User: A phenylalanine ends the target's chain and marks one edge of the binding site. The target is an outer membrane beta-barrel protein from Vibrio.

Target sequence: MMTARQQKLFVGYQFNDYFAIEGSLGGYDAIDGSYVSIGDMTFLATQAKGILPIGDRFNLFVKGGIAYFGAEFKTSYATVSDEAITGMYGAGAEFAISKNIKLSAEFDYIRPELEVVKIGNETLSVESDITTLSLGLSYHF

Starting minibinder: QPPPPYLGVQVDKDNPEKLIELAKIMVEIVREFRKDDDDDDEDEVEEEVISAAYAVVAAAKAN

Computed backbone of the complex, before any changes:
């Protein structure tokens, strides 16, 4: 399990007390693996968000969806760019500090599968679990 | 009846200072969307969002 620095901007629509859709744009800082260094990754994602209200100001939530990732790979001989589509999942809590602003803490999980080497008709892929514990805030119009 | 949209920012817990930078971008986006409103609370939005961002950063550093 590897942890990475994350940053993102997101927009969403909450359709009712229990369900929202979010779109996000963000990135993860460079990740060093045992055999390969992965440069900065940029992602564009869409997630469904399930919400469990607890009291007037406190919500638990889960998210699930897909993300489109772009990344660079560096070796002794070349830099190679690749793209992947993978699942993106999260769970956390949010707290309304006013009628318009919520604070949040979220645990995120992604497993990008990135093609690294193609030999003949075979593709060698690298899978790496990325987990992040994040803090956020949102403005609700 | 559809609810209003929301806009937010998020950073990993190990780089909380980035949240201030993103919060400033968020405020500018909110201002653009509210520019055509007859709402007089624009300064209150900026102050509230930025204050919340600093509070989160302070809490993250205290741990």
């Amino acid at each position: 399990m590897m942890t990475a620095r994350q940053q993102k901007l997101f927009v969403g629509y909450q359709f009712n007390d229990y369900f929202a859709i979010e779109g996000s744009l963000g990135g993860y800082d460079a990740i060093d693996g045992s055999y390969v260094s992965i440069g900065d990754m940029t992602f564009l994602a869409t997630q469904a968000k399930g919400i469990l209200p607890i009291g007037d100001r406190f919500n638990l939530f889960v998210k699930g969806g897909i993300a489109y990732f772009g990344a660079e790979f560096k070796t002794s001989y070349a830099t190679v760019s690749d793209e992947a589509i993978t699942g993106m999942y999260g769970a956390g809590a949010e707290f309304a500090i006013s009628k318009n602003i919520k604070l949040s803490a979220e645990f995120d999980y992604i497993r990008p599968e990135l093609e690294v080497v193609k030999i003949g008709n075979e593709t060698l892929s690298v899978e790496s679990d990325i987990t992040t514990l994040s803090l956020g805030l949102s403005y609700h119009f | 009846q559809p609810p209003p949209p929301y806009l937010g920012v998020q950073v990993d817990k190990d780089n909380p200072e980035k949240l201030i930078e993103l919060a400033k971008i968020m405020v500018e986006i909110v201002r653009e969307f509210r520019k055509d409103d007859d709402d007089d609370d624009e300064d209150e939005v900026e102050e509230e969002v930025i204050s919340a961002a600093y509070a989160v950063v302070a809490a993250a550093k205290a741990n």

How do they meet?

Model: The binder's strand pairs between the target's first and last strands, while its helices cover target Leu135, Leu137, Tyr139 and that terminal Phe141. All structures and outcomes here are computed predictions, untested by experiment.

User: In the first trial, do Gln10Trp, Lys13Phe, Asn15Asp and Val49Ile make a weaker binder?

Model: Yes, it is predicted to be weaker. Trp10 covers more surface but gives up glutamine's hydrogen bonds to target Gln6, Asp108 and Ser134, and Asp15 leaves target Arg5. The start remains the working design.

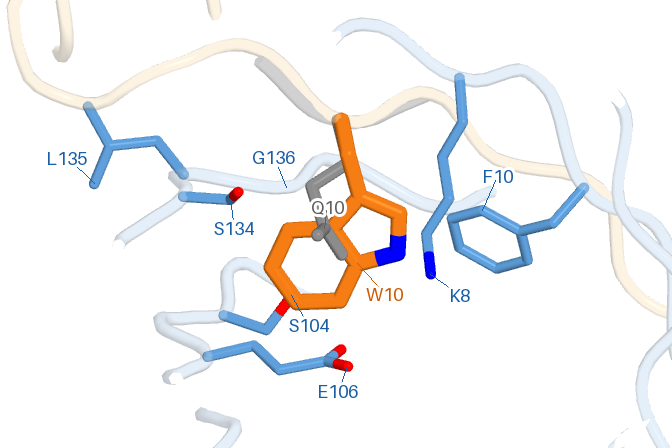
Gln10Trp near target Lys8, Glu106 and Ser134, with the old side chain gray, the new orange and target residues blue. Dashes in these pictures mark polar contacts in a single prediction; the text goes by what most predictions agree on, which may be fewer bonds.

User: Which direction does affinity move with Pro5Ile, Phe33Ile and Val49Ile?

Model: Upward, as modelled, making this the working design. Ile5 adds contact with target Phe141, which Ile33 still touches, and Ile49 shifts from target Ile101 to Tyr139. Binder Pro4 gains a backbone hydrogen bond to target Gln14. No single change can take the credit.

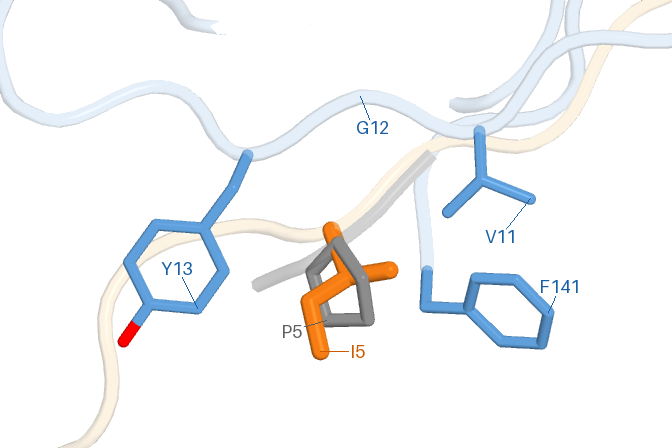
Pro5Ile beside target Tyr13 and Phe141.

User: Where does binding go with Ile5Pro, Leu7Val, Arg34Lys and Asp37Ala?

Model: Nowhere much in the prediction, so none is kept. Pro5 retains isoleucine's partners, Val7 trades target Leu9 for Val11, Lys34 still bonds to target Tyr139, and Ala37 makes no lasting contact.

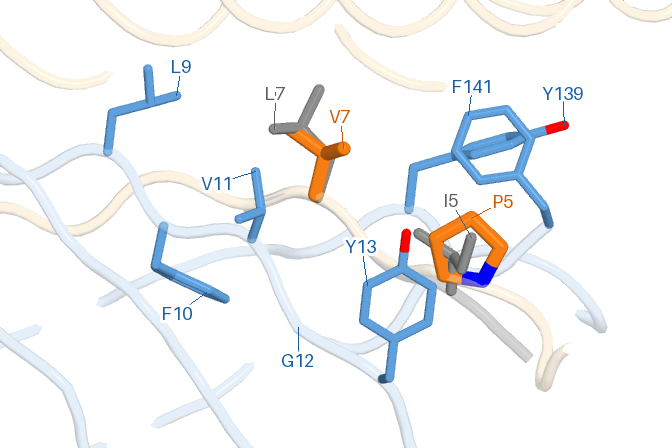
Leu7Val and Ile5Pro near target Leu9, Val11 and Phe141.

User: Would Leu7Val with Asn15Glu hurt the binder's grip?

Model: No, the predicted grip improves, and both are kept. Glu15 forms a salt bridge with target Arg5 despite nearby target Asp29, which now pairs with binder Lys18. Val7 loses target Leu9 but keeps its backbone bond, so charge pairing seems the likelier cause.

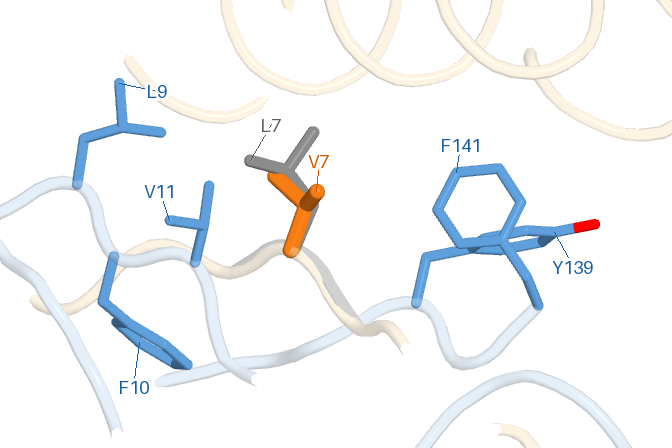
Leu7Val near target Leu9 and Tyr139.

User: Do Val7Thr, Gln10Ile, Asp12Tyr and Ala52His weaken the binder?

Model: Yes, by prediction, so they are dropped. Ile10's side chain cannot hydrogen-bond to target Gln6 and Asp108, and binder Lys18 loses its salt bridge. New contacts from Thr7, Tyr12 and His52 apparently fail to compensate.

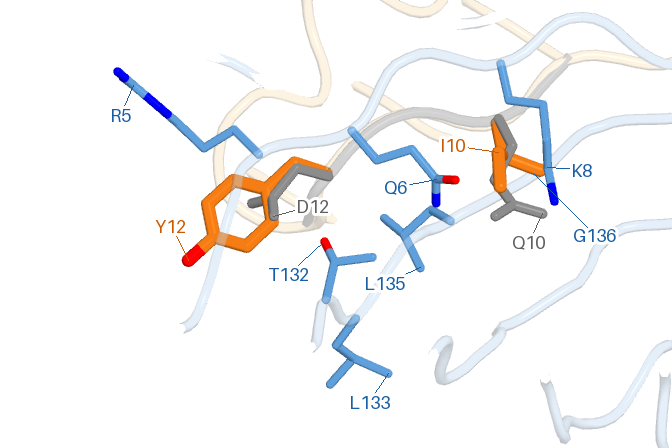
Gln10Ile and Asp12Tyr near target Arg5, Gln6 and Lys8.

User: Which way does affinity move with Gln10Glu, Lys18Asp, Glu48Asp and Ala60Phe?

Model: Downward, as computed; the working design stays. Glu10 and Asp18 pair with target Lys8 and Arg5, respectively, but Glu10 also sits near target Glu106 and Asp108, which may repel it. The shorter Asp48 loses the hydrogen bond to target Ser98.

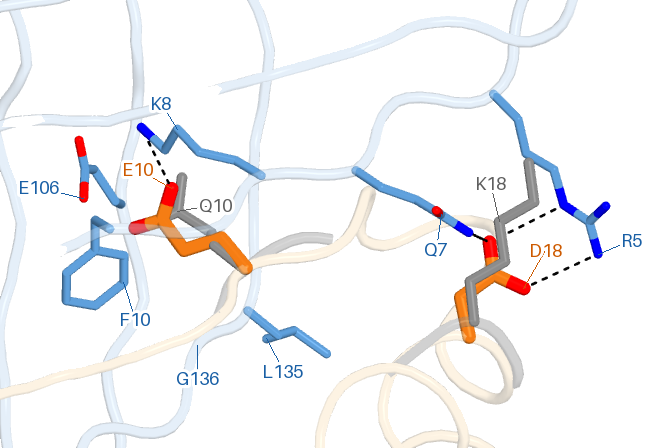
Gln10Glu and Lys18Asp near target Arg5, Lys8 and Glu106.

User: And binding with Pro2Asp, Ile5Pro and Glu15Asn?

Model: It is predicted to fall, so none is kept. The salt bridges to target Arg5 and Asp29 both vanish, and Pro5 stops resting against target Tyr13 and Phe141. Proline is tolerated in an earlier trial, which points toward the lost charge pairs.

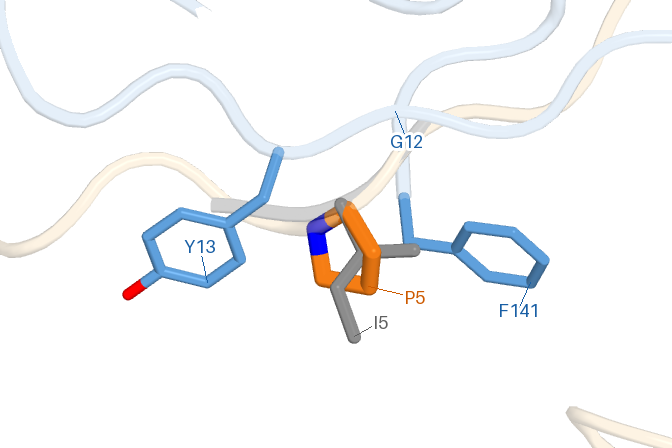
Ile5Pro beside target Gly12, Tyr13 and Phe141.

User: Would Asp38Gly with Val56Ile hurt the grip?

Model: No, binding is expected to hold steady, and neither is kept. Ile56 adds target Leu137 to the two leucines it already touches, without evident benefit. Gly38 has no stable target partner.

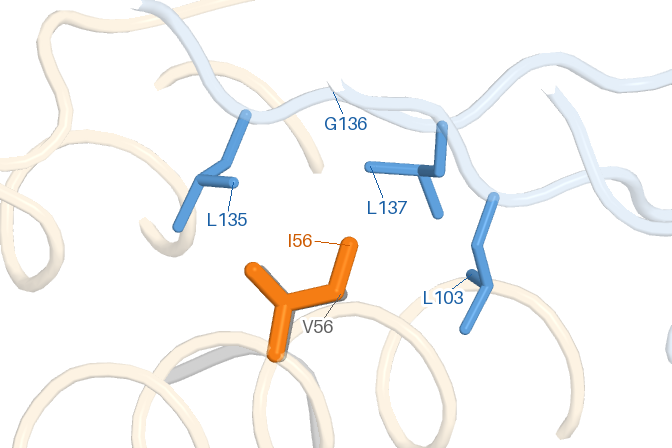
Val56Ile among target Leu103, Leu135 and Leu137.

User: Is the binder weaker with Asp12Glu and Ala53Thr?

Model: Yes, as modelled, so both are dropped. Glu12 keeps aspartate's contacts. Thr53 settles against target Leu137 while binder Val9 loses target Leu9 and Leu137, suggesting disturbed hydrophobic packing.

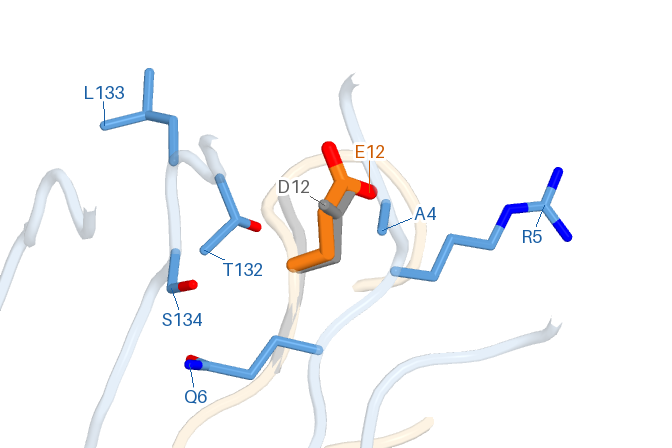
Asp12Glu beside target Arg5 and Gln6.

User: Where does affinity go with Arg34Lys, Asp38Gly, Glu42Gly and Ile50Leu?

Model: Upward in the prediction, and all four enter the working design. Lys34 lies against target Tyr139 instead of hydrogen-bonding to it, and retains target Phe141. The others make no lasting target contact, so the interface leaves this gain unexplained.

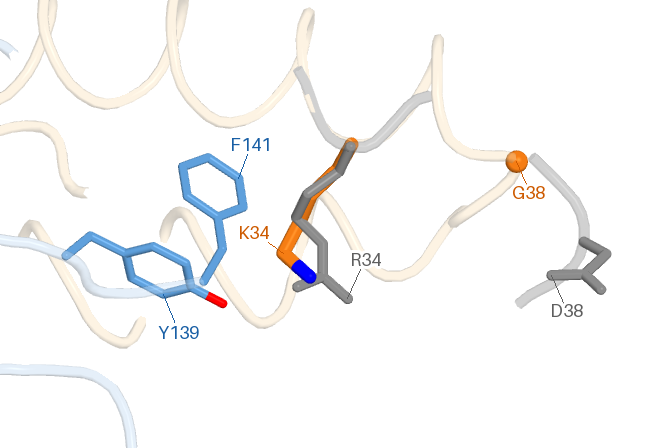
Arg34Lys and Asp38Gly, with target Tyr139 and Phe141.

User: Do Lys18Met, Leu19Phe and Ala52Met make a weaker binder?

Model: Yes, far weaker by prediction, and they are discarded. Met18 cannot form the salt bridge to target Asp29. Phe19 and Met52 both press on target Leu137 while binder Val9 loses it, possibly through crowding.

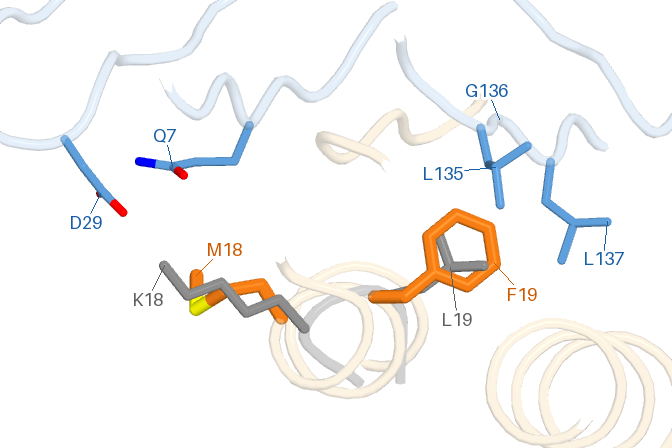
Leu19Phe and Lys18Met near target Asp29, Leu135 and Leu137.

User: Which direction does affinity take with Lys34Arg and Ala53Val?

Model: Computed affinity stays about level, so neither is kept. Arg34 holds target Phe141 but loses Tyr139. Val53 gains target Leu137 as binder Val9 and Leu19 lose it, perhaps an even hydrophobic exchange.

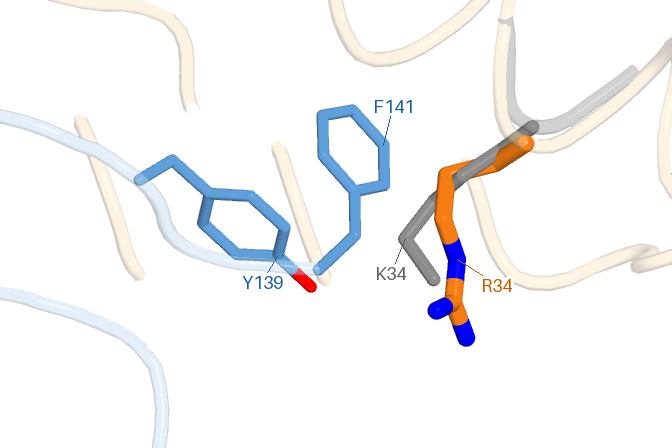
Lys34Arg beside target Tyr139 and Phe141.

User: How does binding move with Glu15His, Lys18Arg, Leu22Val and Met26Gln?

Model: Downward, as modelled; the working design stands. His15 replaces the salt bridge to target Arg5 with a hydrogen bond, and Arg18 brings positive charge near that same arginine. Gln26 bonds to the target backbone but forfeits methionine's packing across target Leu137, Ser138 and Tyr139.

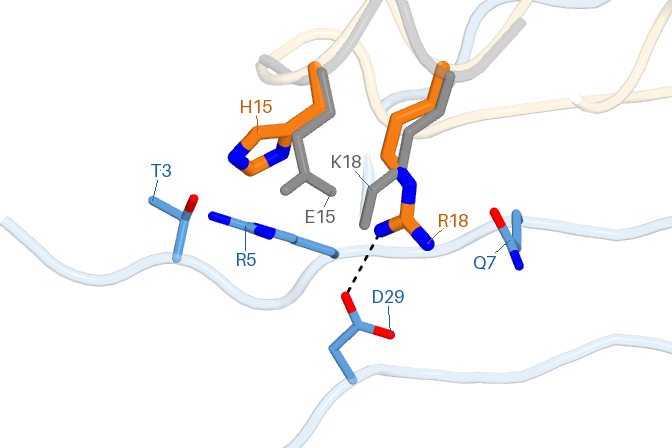
Lys18Arg and Glu15His near target Arg5, Gln7 and Asp29.

User: Would Gln10Phe, Val11Ala and Leu19Glu hurt the grip?

Model: Yes, predicted binding weakens, so they are dropped. Phe10, like tryptophan, spreads wider but loses the bonds to target Gln6 and Asp108. Ala11 keeps its backbone pairing, while charged Glu19 only grazes target Leu137, probably a poor match for that oily surface.

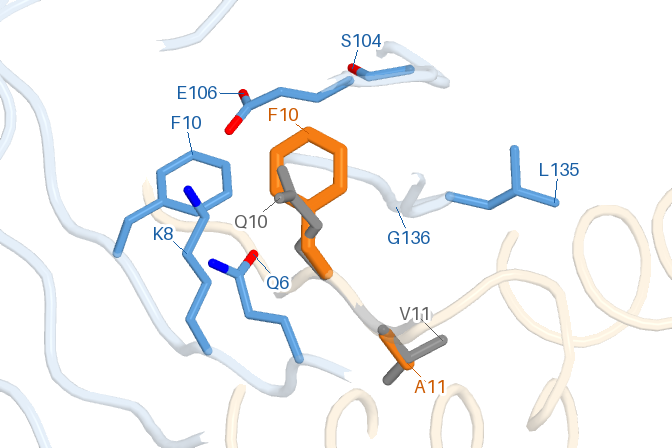
Gln10Phe and Val11Ala near target Gln6, Lys8 and Leu135.

User: Is the binder weaker with Tyr6Leu, Met26Lys and Ala52Pro?

Model: Yes, far weaker as computed, and none is kept. The binder cannot be placed reliably, so explanations are tentative. Leucine lacks the hydroxyl that bonds to target Glu22, lysine brings charge to a hydrophobic patch, and proline may break the binder's second helix.

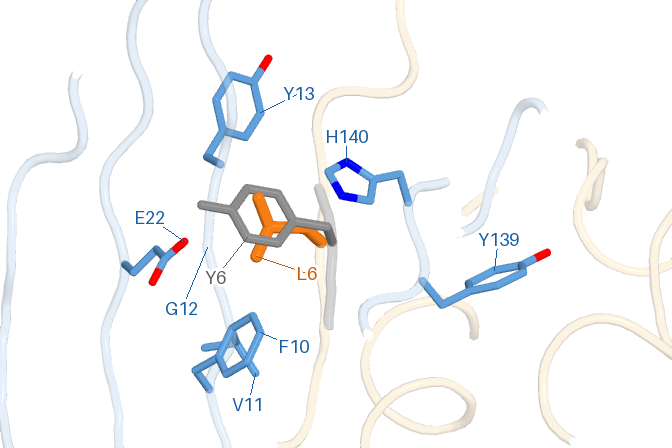
Tyr6Leu with target Phe10, Glu22 and His140.

User: Which way does affinity go with Val7Phe, Gln10Thr, Ile25Leu and Ile33Leu?

Model: Downward in the prediction, leaving the working design unchanged. Phe7 gains packing against target Val11, Tyr139 and Phe141, but Thr10 loses the bonds to target Gln6 and Asp108, and binder Lys18 loses its salt bridge.

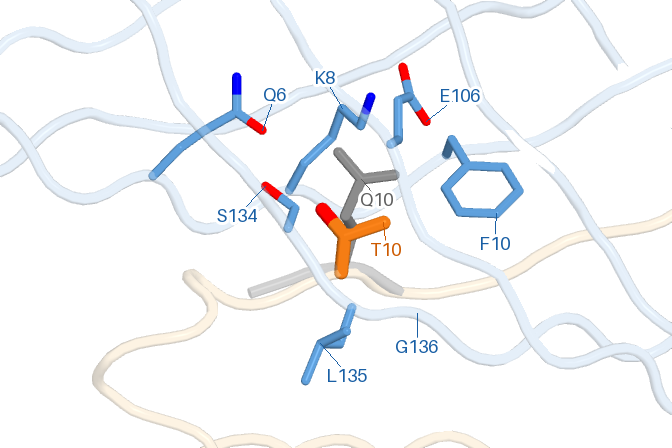
Gln10Thr near target Gln6, Lys8 and Phe10.

User: What happens to binding with Gly8Lys and Ala52Met?

Model: It is predicted to drop, so neither is kept. Lys8 pairs with target Glu106 but approaches target Lys49 and Lys63, while Met52 meets target Ile97. Binder Tyr6 and Val9 both lose packing, so repulsion or added bulk could be responsible.

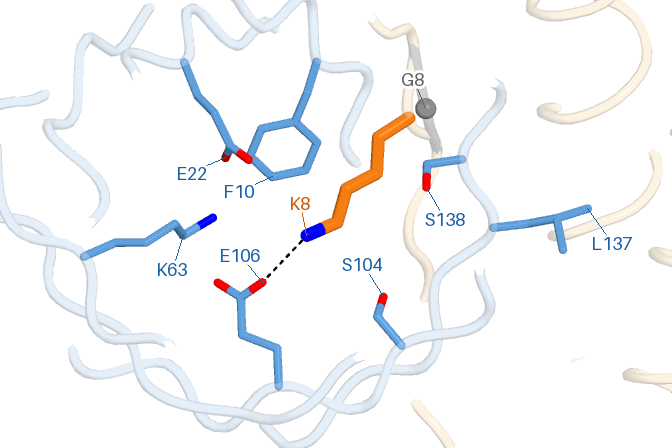
Gly8Lys near target Phe10, Lys63 and Glu106.

User: Which design comes out best?

Model: The one carrying Pro5Ile, Leu7Val, Asn15Glu, Phe33Ile, Arg34Lys, Asp38Gly, Glu42Gly, Val49Ile and Ile50Leu, predicted to be far better than the start.

Final sequence: QPPPIYVGVQVDKDEPEKLIELAKIMVEIVREIKKDDGDDDGDEVEEEILSAAYAVVAAAKAN

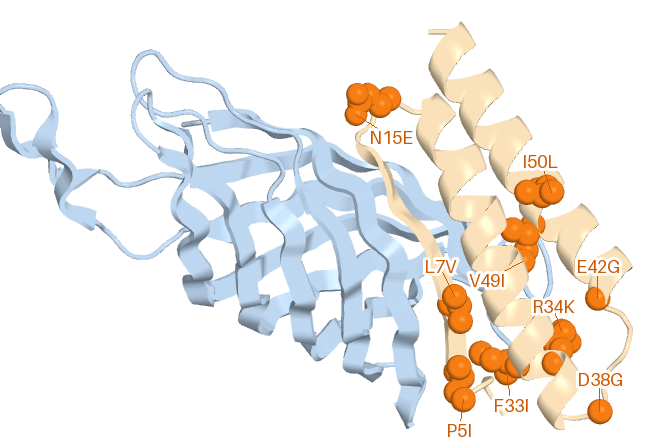
The final complex, with the target pale blue, the binder pale orange and side chains that differ from the start as orange spheres.

User: What does this target want from a binder?

Model: The predictions favor a strand paired along both edges through binder positions 4 to 13, with Tyr6 reaching target Glu22, a small Gly8, and neutral, polar Gln10 bonding to target Gln6 and Asp108. They also favor an acid at binder position 15 for target Arg5 and lysine at 18 for target Asp29.

Moderately sized hydrophobic side chains appear to suit the other face. Binder Val9, Leu19, Met26, Ile49 and Val56 cover the target's leucines and Tyr139, while binder Ile5, Val30 and Ile33 surround target Phe141.

Because the changes come in groups, individual blame is uncertain. Still, the predictions argue against replacing binder Gln10, putting polar side chains at 19 or 26, adding lysine at 8, or placing bulk or proline at 52.